Target, an acylphosphatase from Bacillota: MFRLFKKKEKIKRELPPGTIRKEFHFEGNVQNIGFRFEVQSHAMPLGITGYAKNNDDGSVTAELQGSEKNINKVIKSLQNINRIQIDSMTEKEIPLDYYENDFYILY

Starting design, a 70-residue minibinder: QPESARLQRLEEELFLALRRYFNLLPQKEEAAAAKREVERVAREIIAQARRDGQPDVVNQPYAFLQSFLQ

Computed backbone of the complex, before any changes:
């Protein structure tokens, strides 16, 4: 569900088999057009945890943790949003976060 | 307990208002009324959080709003 309030005590989670974490770097028309909101809105129903953050250079960094299939669904959904122009997207797998339980917008 | 439920309803209202606002972009003139509604709901959340005695909550709706509207 949509969440604004973060600061809860966190417990180490048992993550489903096949859970991965990816860091994405997005360039294009991705700031001030609701991109981070769209990432969160698509990630949360699929149980994906992570964050999305505007960078000072106009790009967005996002980390998504969940099944690879669900991460790919989020990325495909973002690419189908006409008002958002992704000119460049890079990705890399990174270590899991065992304490994260939600998807956040970072500032 | 009733405070928590109202705050949850306000957060749901904010989500819907944000969805409506972003769906009207990039046409900022058509989105202006929706933007004001987002701001109204955010102010209501701040007021409710203050009534509930949750000062850490007070700052997050504004930071969240500023981040989305930039």
């Amino acid at each position: 569900m949509f969440r604004l309030f973060k600061k809860k005590e966190k417990i180490k989670r048992e993550l489903p088999p096949g859970t991965i974490r990816k860091e994405f770097h997005f360039e294009g028309n991705v700031q001030n057009i609701g991109f981070r909101f769209e990432v969160q809105s698509h990630a949360m129903p699929l149980g994906i945890t992570g964050y999305a953050k505007n960078n000072d250079d106009g790009s967005v960094t996002a980390e998504l943790q969940g099944s690879e299939k669900n991460i790919n669904k989020v990325i495909k959904s973002l690419q189908n949003i006409n008002r958002i122009q992704i000119d460049s997207m890079t990705e890399k797998e990174i270590p899991l976060d065992y304490y994260e339980n939600d998807f956040y917008i970072l500032y | 307990q009733p405070e928590s439920a109202r705050l949850q309803r306000l957060e749901e209202e904010l989500f819907l208002a944000l969805r409506r606002y972003f769906n009207l972009l990039p046409q900022k003139e058509e989105a202006a009324a929706a933007k004001r509604e987002v701001e109204r709901v955010a102010r209501e959340i701040i007021a409710q959080a203050r009534r509930d005695g949750q000062p850490d909550v007070v700052n997050q709706p504004y930071a969240f709003l500023q981040s989305f509207l930039q």

The site comprises a loop near the target's N-terminus (F2, L4, F5), a second loop with its adjoining helix (N32, I33, G34, R36, F37, E38), and target R83, I105 and Y107. The binder meets it mainly through helices 1 and 3. Below, residues belong to the binder unless marked as the target's. All structures and outcomes are computational predictions, and none was measured in a laboratory.

In step 1, L14Q/L18F weakens predicted binding relative to the start. Both leucines sit in helix 1 against target F2, with L14 also reaching target L4 and L18 reaching target F37. Added polarity or bulk may disturb this nonpolar patch, but the variant has no reliable pose and the two effects cannot be separated.

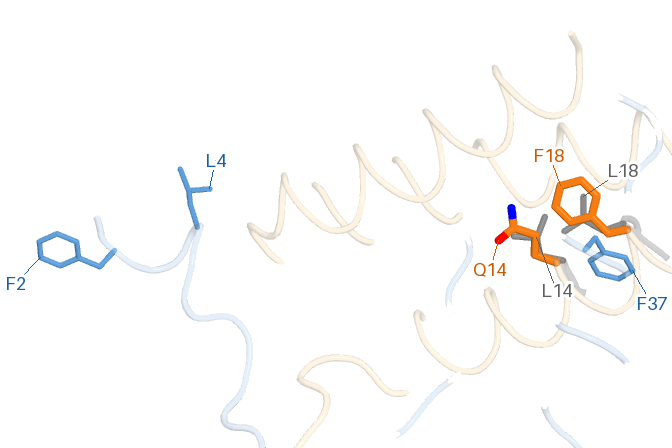
L14Q and L18F are shown with target F2, L4 and F37, with old side chains in gray, new ones in orange and target residues in blue. The close-ups each come from a single predicted structure, whose polar contacts are dashed; the description keeps to bonds found in a majority of the models.

Step 2, L7V/R19Y, comes out behind in the prediction. In helix 1, L7 rests on target F5, while R19 lies against target F37 and forms a salt bridge with target E38. Losing that charge pair is a plausible cost, although the shorter valine may contribute and the new contacts are uncertain.

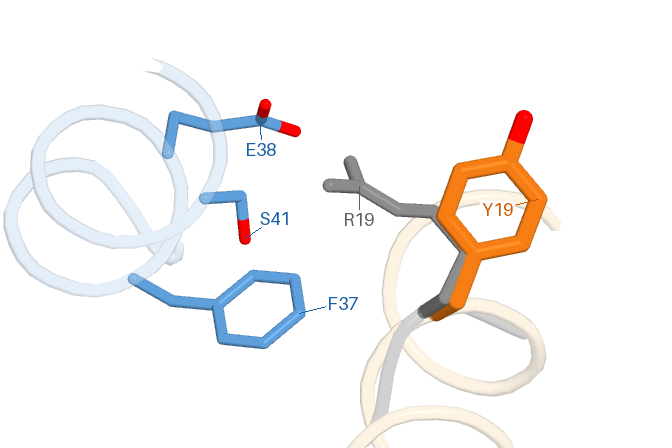
R19Y is shown with target F37, E38 and S41.

In step 3, L7Q leaves predicted binding about the same. The model cannot place this variant with confidence, but the result suggests that the leucine's contact with target F5 is dispensable. Neutral mutations, like damaging ones, are not carried forward.

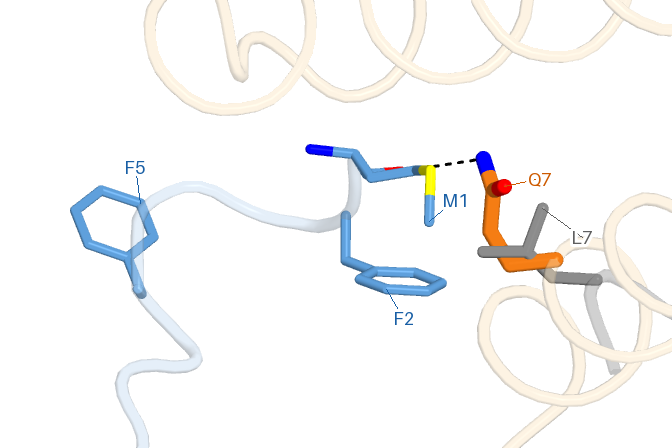
L7Q is shown with target M1, F2 and F5.

A63K, in step 4, is predicted to be tolerated. Lysine touches target Y107 from helix 3 as alanine does, presumably through its hydrocarbon stem. Elsewhere, L14 loses contact with target L4 at no evident net cost.

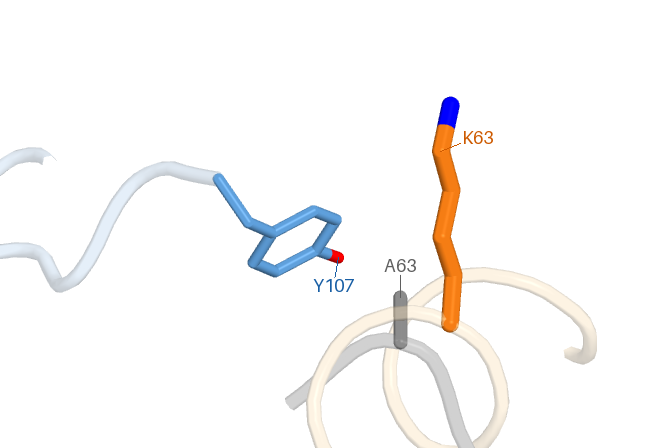
A63K is shown with target Y107.

Step 5, L25F, comes out level in the prediction. L25, in the loop after helix 1, leans on target I33. A larger hydrophobic side chain brings no apparent benefit, and where its ring settles is unclear.

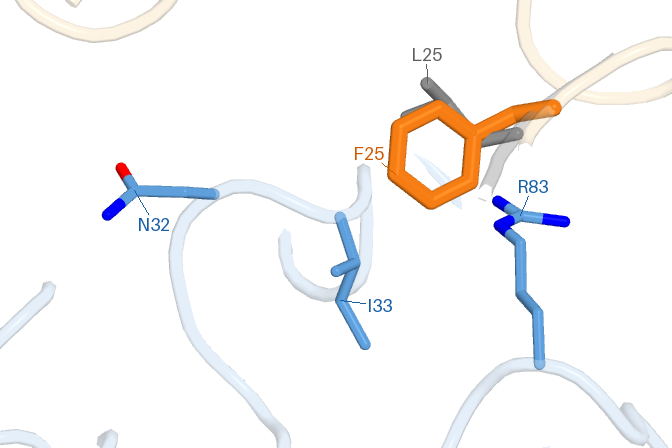
L25F is shown with target N32, I33 and R83.

With Q70T in step 6, predicted binding is essentially unchanged. The binder's C-terminal residue keeps its hydrogen bond with target N32. That bond joins two backbones, which probably explains why the side-chain swap matters little.

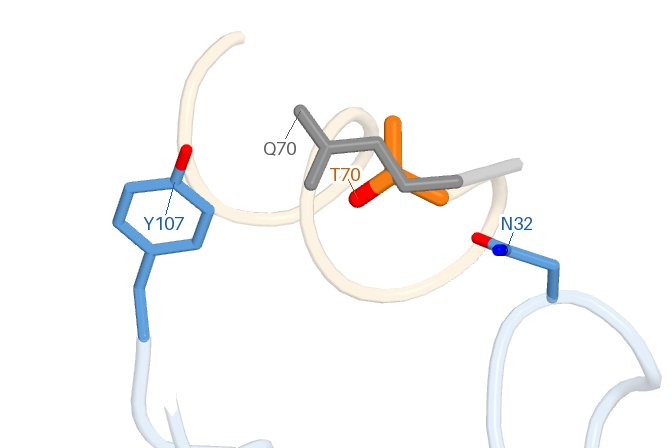
Q70T is shown with target N32 and Y107.

Step 7, L7F/F64P, is predicted to be tolerated. F7 retains the contact with target F5. In helix 3, P64 keeps the packing and backbone hydrogen bond with target Y107 but gives up target F2, L4 and I105, while L14 also leaves target F2. These losses, and proline's tendency to disrupt helices, make the neutral result hard to explain.

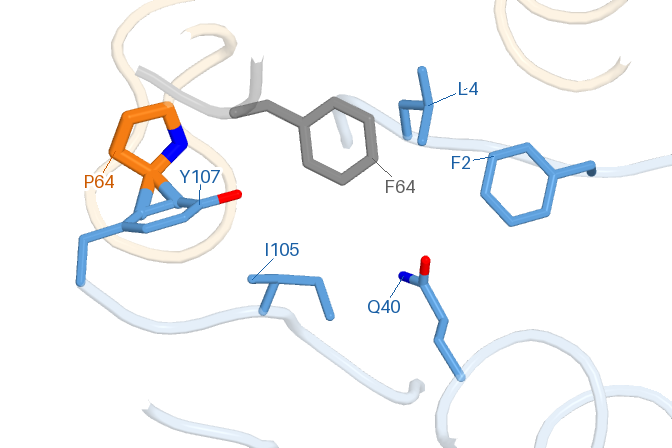
F64P is shown with target F2, L4, Q40, I105 and Y107.

In step 8, I45Y makes little difference to predicted binding. I45 reaches target F5 from helix 2. Without a dependable pose, it is unknown whether tyrosine takes over that contact.

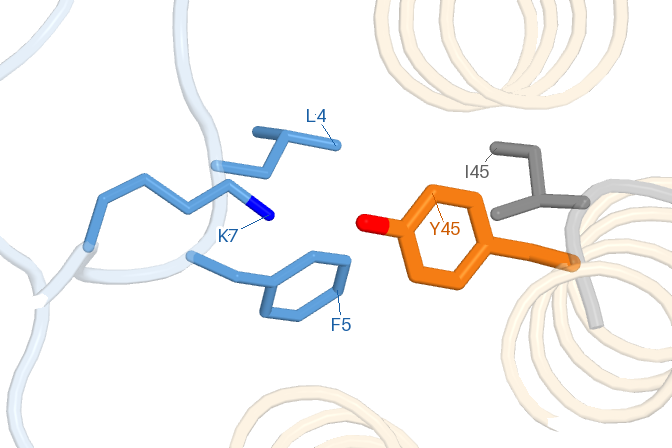
I45Y is shown with target L4, F5 and K7.

F22Q, in step 9, is predicted to be damaging. F22 in helix 1 covers target I33, G34 and F37, and its backbone hydrogen-bonds to target R83. The variant's placement is uncertain, but this largely nonpolar surface probably suits a broad aromatic ring better than a flexible amide.

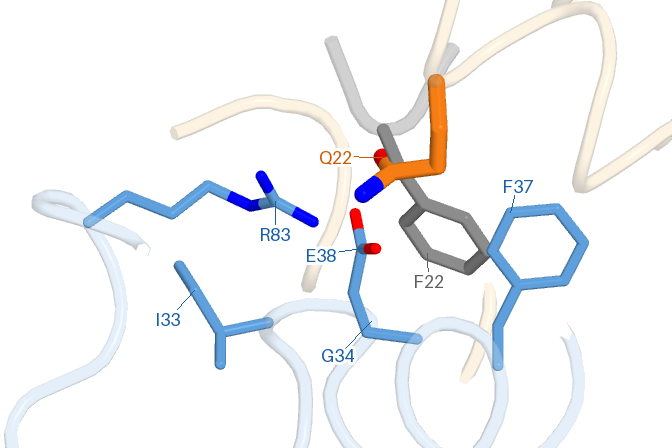
F22Q is shown with target I33, G34, F37, E38 and R83.

Step 10, R19S/L25D, gives weaker predicted binding. Serine cannot reproduce the arginine's salt bridge with target E38, and aspartate puts a charge where leucine meets the nonpolar target I33. Either could be responsible, and no trustworthy pose is available to distinguish them.

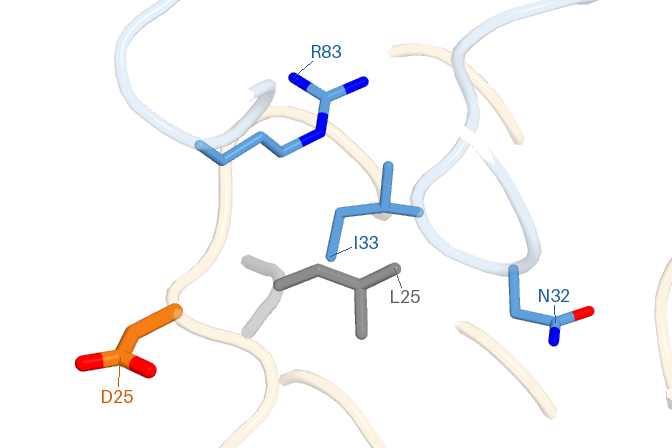
L25D is shown with target N32, I33 and R83, with the variant laid onto the earlier design's pose.

In step 11, P26V falls behind in the prediction, so the start remains the best design so far. P26 only grazes target I33 and the variant is not reliably placed, so contacts explain little. Proline may help shape the loop after helix 1.

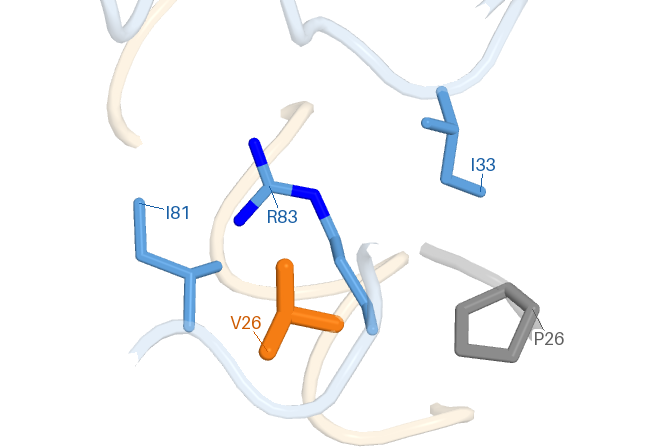
P26V is shown with target I33, I81 and R83, with the variant superimposed on the earlier design's pose.

Step 12, E11Q/L18Q, comes out ahead in the prediction and becomes the best design so far. In helix 1, E11 touches target L4 and F5, whereas Q11 touches target R3 and F5. Q18 keeps the leucine's contact with target F37 but not with target F2. The binder shifts: L7 leaves target F5, L14 trades target F2 for target F5, and R19 approaches the like-charged target R83. The gain may reflect this reseating, and neither mutation can be credited alone.

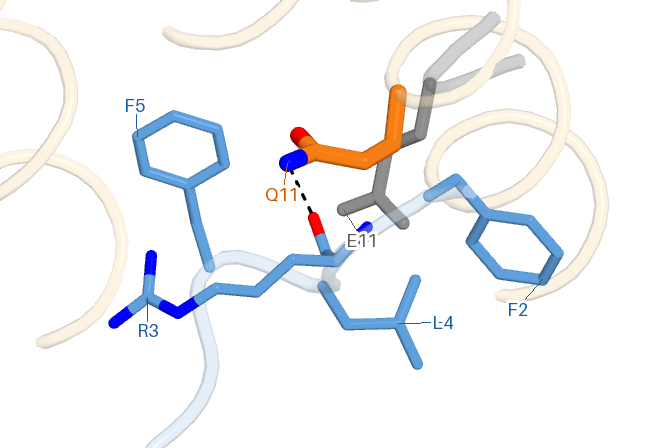
E11Q is shown with target F2, R3, L4 and F5.

In step 13, F22Y makes predicted binding much stronger and is carried forward with E11Q/L18Q. Tyrosine still covers target I33, G34 and F37, although the backbone hydrogen bond to target R83 is gone. F15 gains a contact with target S41, and Q11 loses its contact with target F5. Together with F22Q, this suggests that the ring matters and that a polar tip is welcome. No hydrogen-bond partner appears for the hydroxyl, so the size of the gain is unexplained.

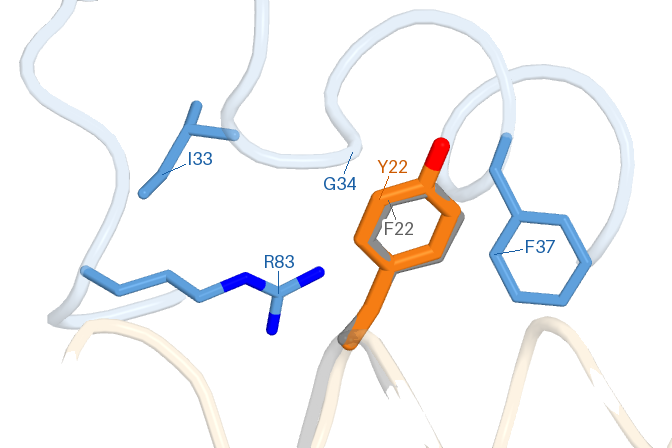
F22Y is shown with target I33, G34, F37 and R83.

Q11K/L14F, in step 14, comes out far behind in the prediction and is dropped. In the best design so far, Q11 hydrogen-bonds to the backbone of target L4, and L14 sits against target L4 and F5. Neither replacement holds a stable contact. The pose moves, separating E12 from target F2 and F15 from target F2 and L4. The new charge, the larger ring or both appear to dislodge helix 1 from the target's N-terminal loop.

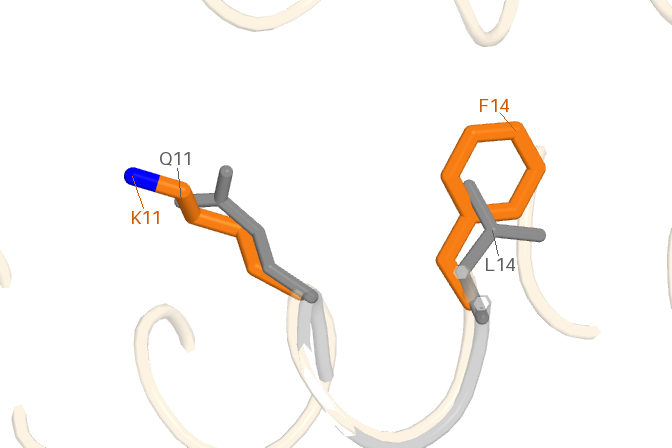
Q11K and L14F are shown with the old binder laid onto the new pose and no target residue near enough to draw.

Step 15, R19Y, is predicted to be highly damaging. Tyrosine preserves the packing against target F37 but loses the salt bridge with target E38 and a hydrogen bond that R19 now makes to target S41. These polar interactions seem to outweigh any repulsion from target R83, consistent with the results of steps 2 and 10.

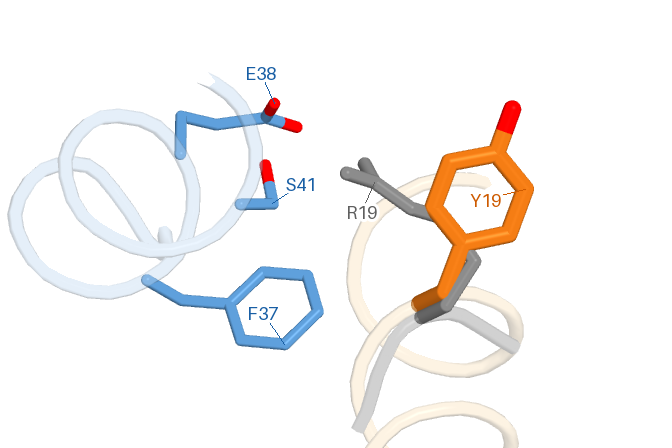
R19Y is shown with target F37, E38 and S41.

With F64W in step 16, predicted binding is much weaker. F64 here touches target F5 and Y107, and tryptophan keeps only the latter. As the binder repositions, Q11 and V57 pick up target F5, but target L4 loses its hydrogen bond from Q11 and its packing with L14 and F15. The bulkier ring in helix 3 may therefore impose a pose that suits helix 1 poorly.

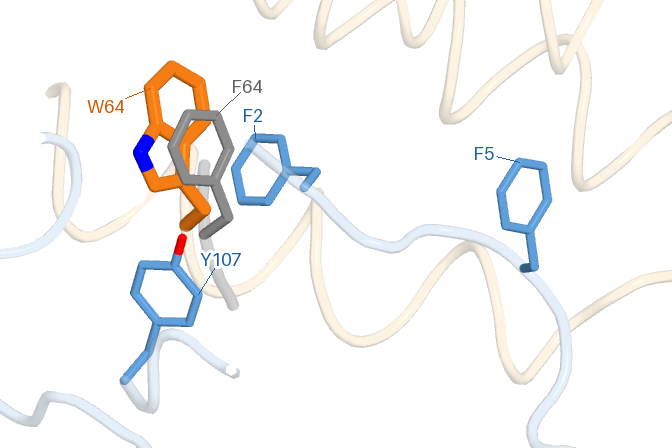
F64W is shown with target F2, F5 and Y107.

In step 17, P61M is predicted to be advantageous and joins the best design so far. Both residues contact target F5 from helix 3, and farther along that helix S67 gains a hydrogen bond to target R36. Flexible, nonpolar methionine may fit the aromatic ring better, or removing proline may let the helix settle differently.

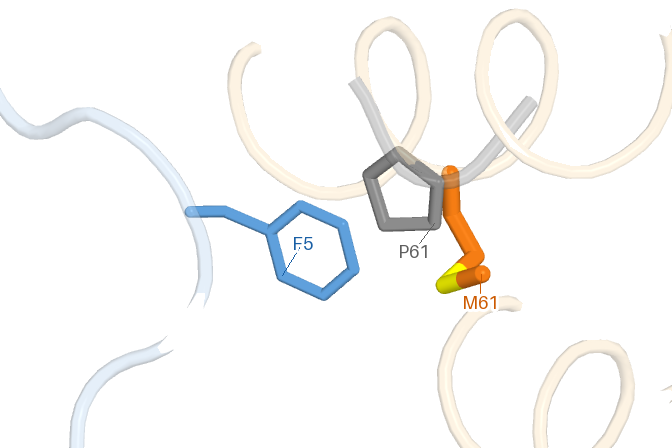
P61M is shown with target F5.

Step 18, E3Y/F64I, greatly weakens predicted binding and is not kept. E3, in the binder's N-terminal loop, forms a salt bridge with target R3, whereas tyrosine only brushes target R3 and F5. F64 now touches just target Y107, and isoleucine keeps that contact while adding target F5. The lost charge pair is the more visible cost, but a β-branched residue in helix 3 could also contribute.

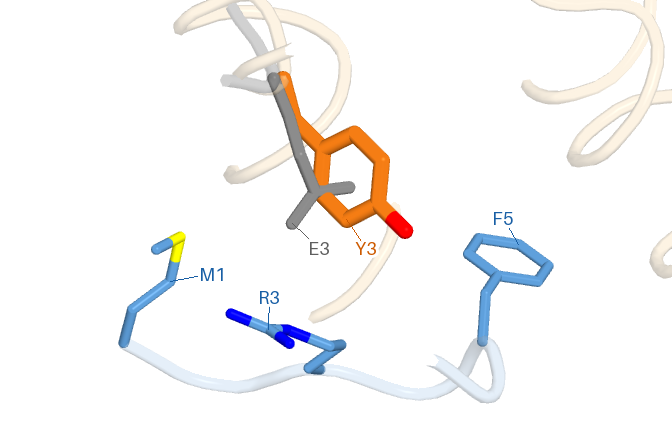
E3Y is shown with target M1, R3 and F5.

The best design overall carries E11Q/L18Q/F22Y/P61M. It comes out far ahead of the start in the prediction, and its interface is modelled with confidence.

Final design: QPESARLQRLQEELFLAQRRYYNLLPQKEEAAAAKREVERVAREIIAQARRDGQPDVVNQMYAFLQSFLQ

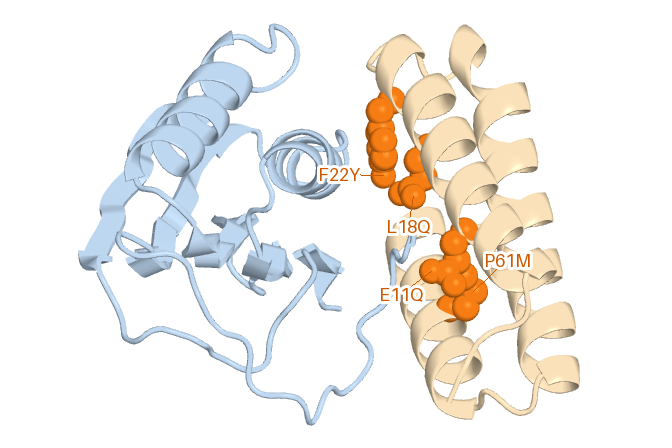
The whole final complex is shown with the target in pale blue, the binder in pale orange and side chains that differ from the start as orange spheres.

Against this target, the predictions favor an aromatic residue at binder position 22, preferably tyrosine, over target I33, G34 and F37. Beside it they favor arginine at 19, which combines packing on target F37 with polar bonds to target E38 and S41. Glutamines at 11 and 18 are favored as a pair, meeting the backbone of target L4 and target F37, respectively. Nonpolar side chains hold the target's N-terminal loop, with L14 and F15 on target L4 and methionine at 61 on target F5, while acidic E3 pairs with target R3. On helix 3, A63, F64 and S67 meet target Y107, and S67 also bonds to target R36.

The predictions argue against glutamine at 22, removing the charge at 19, valine in place of P26, and tryptophan at 64. Substitutions at 14, aspartate at 25, lysine at 11 and E3Y/F64I also merit caution, although each fares poorly only as part of a double mutant. The single mutations tried at 7, 25, 45, 63 and 70 leave predicted binding about level in the starting design, suggesting some freedom at those positions.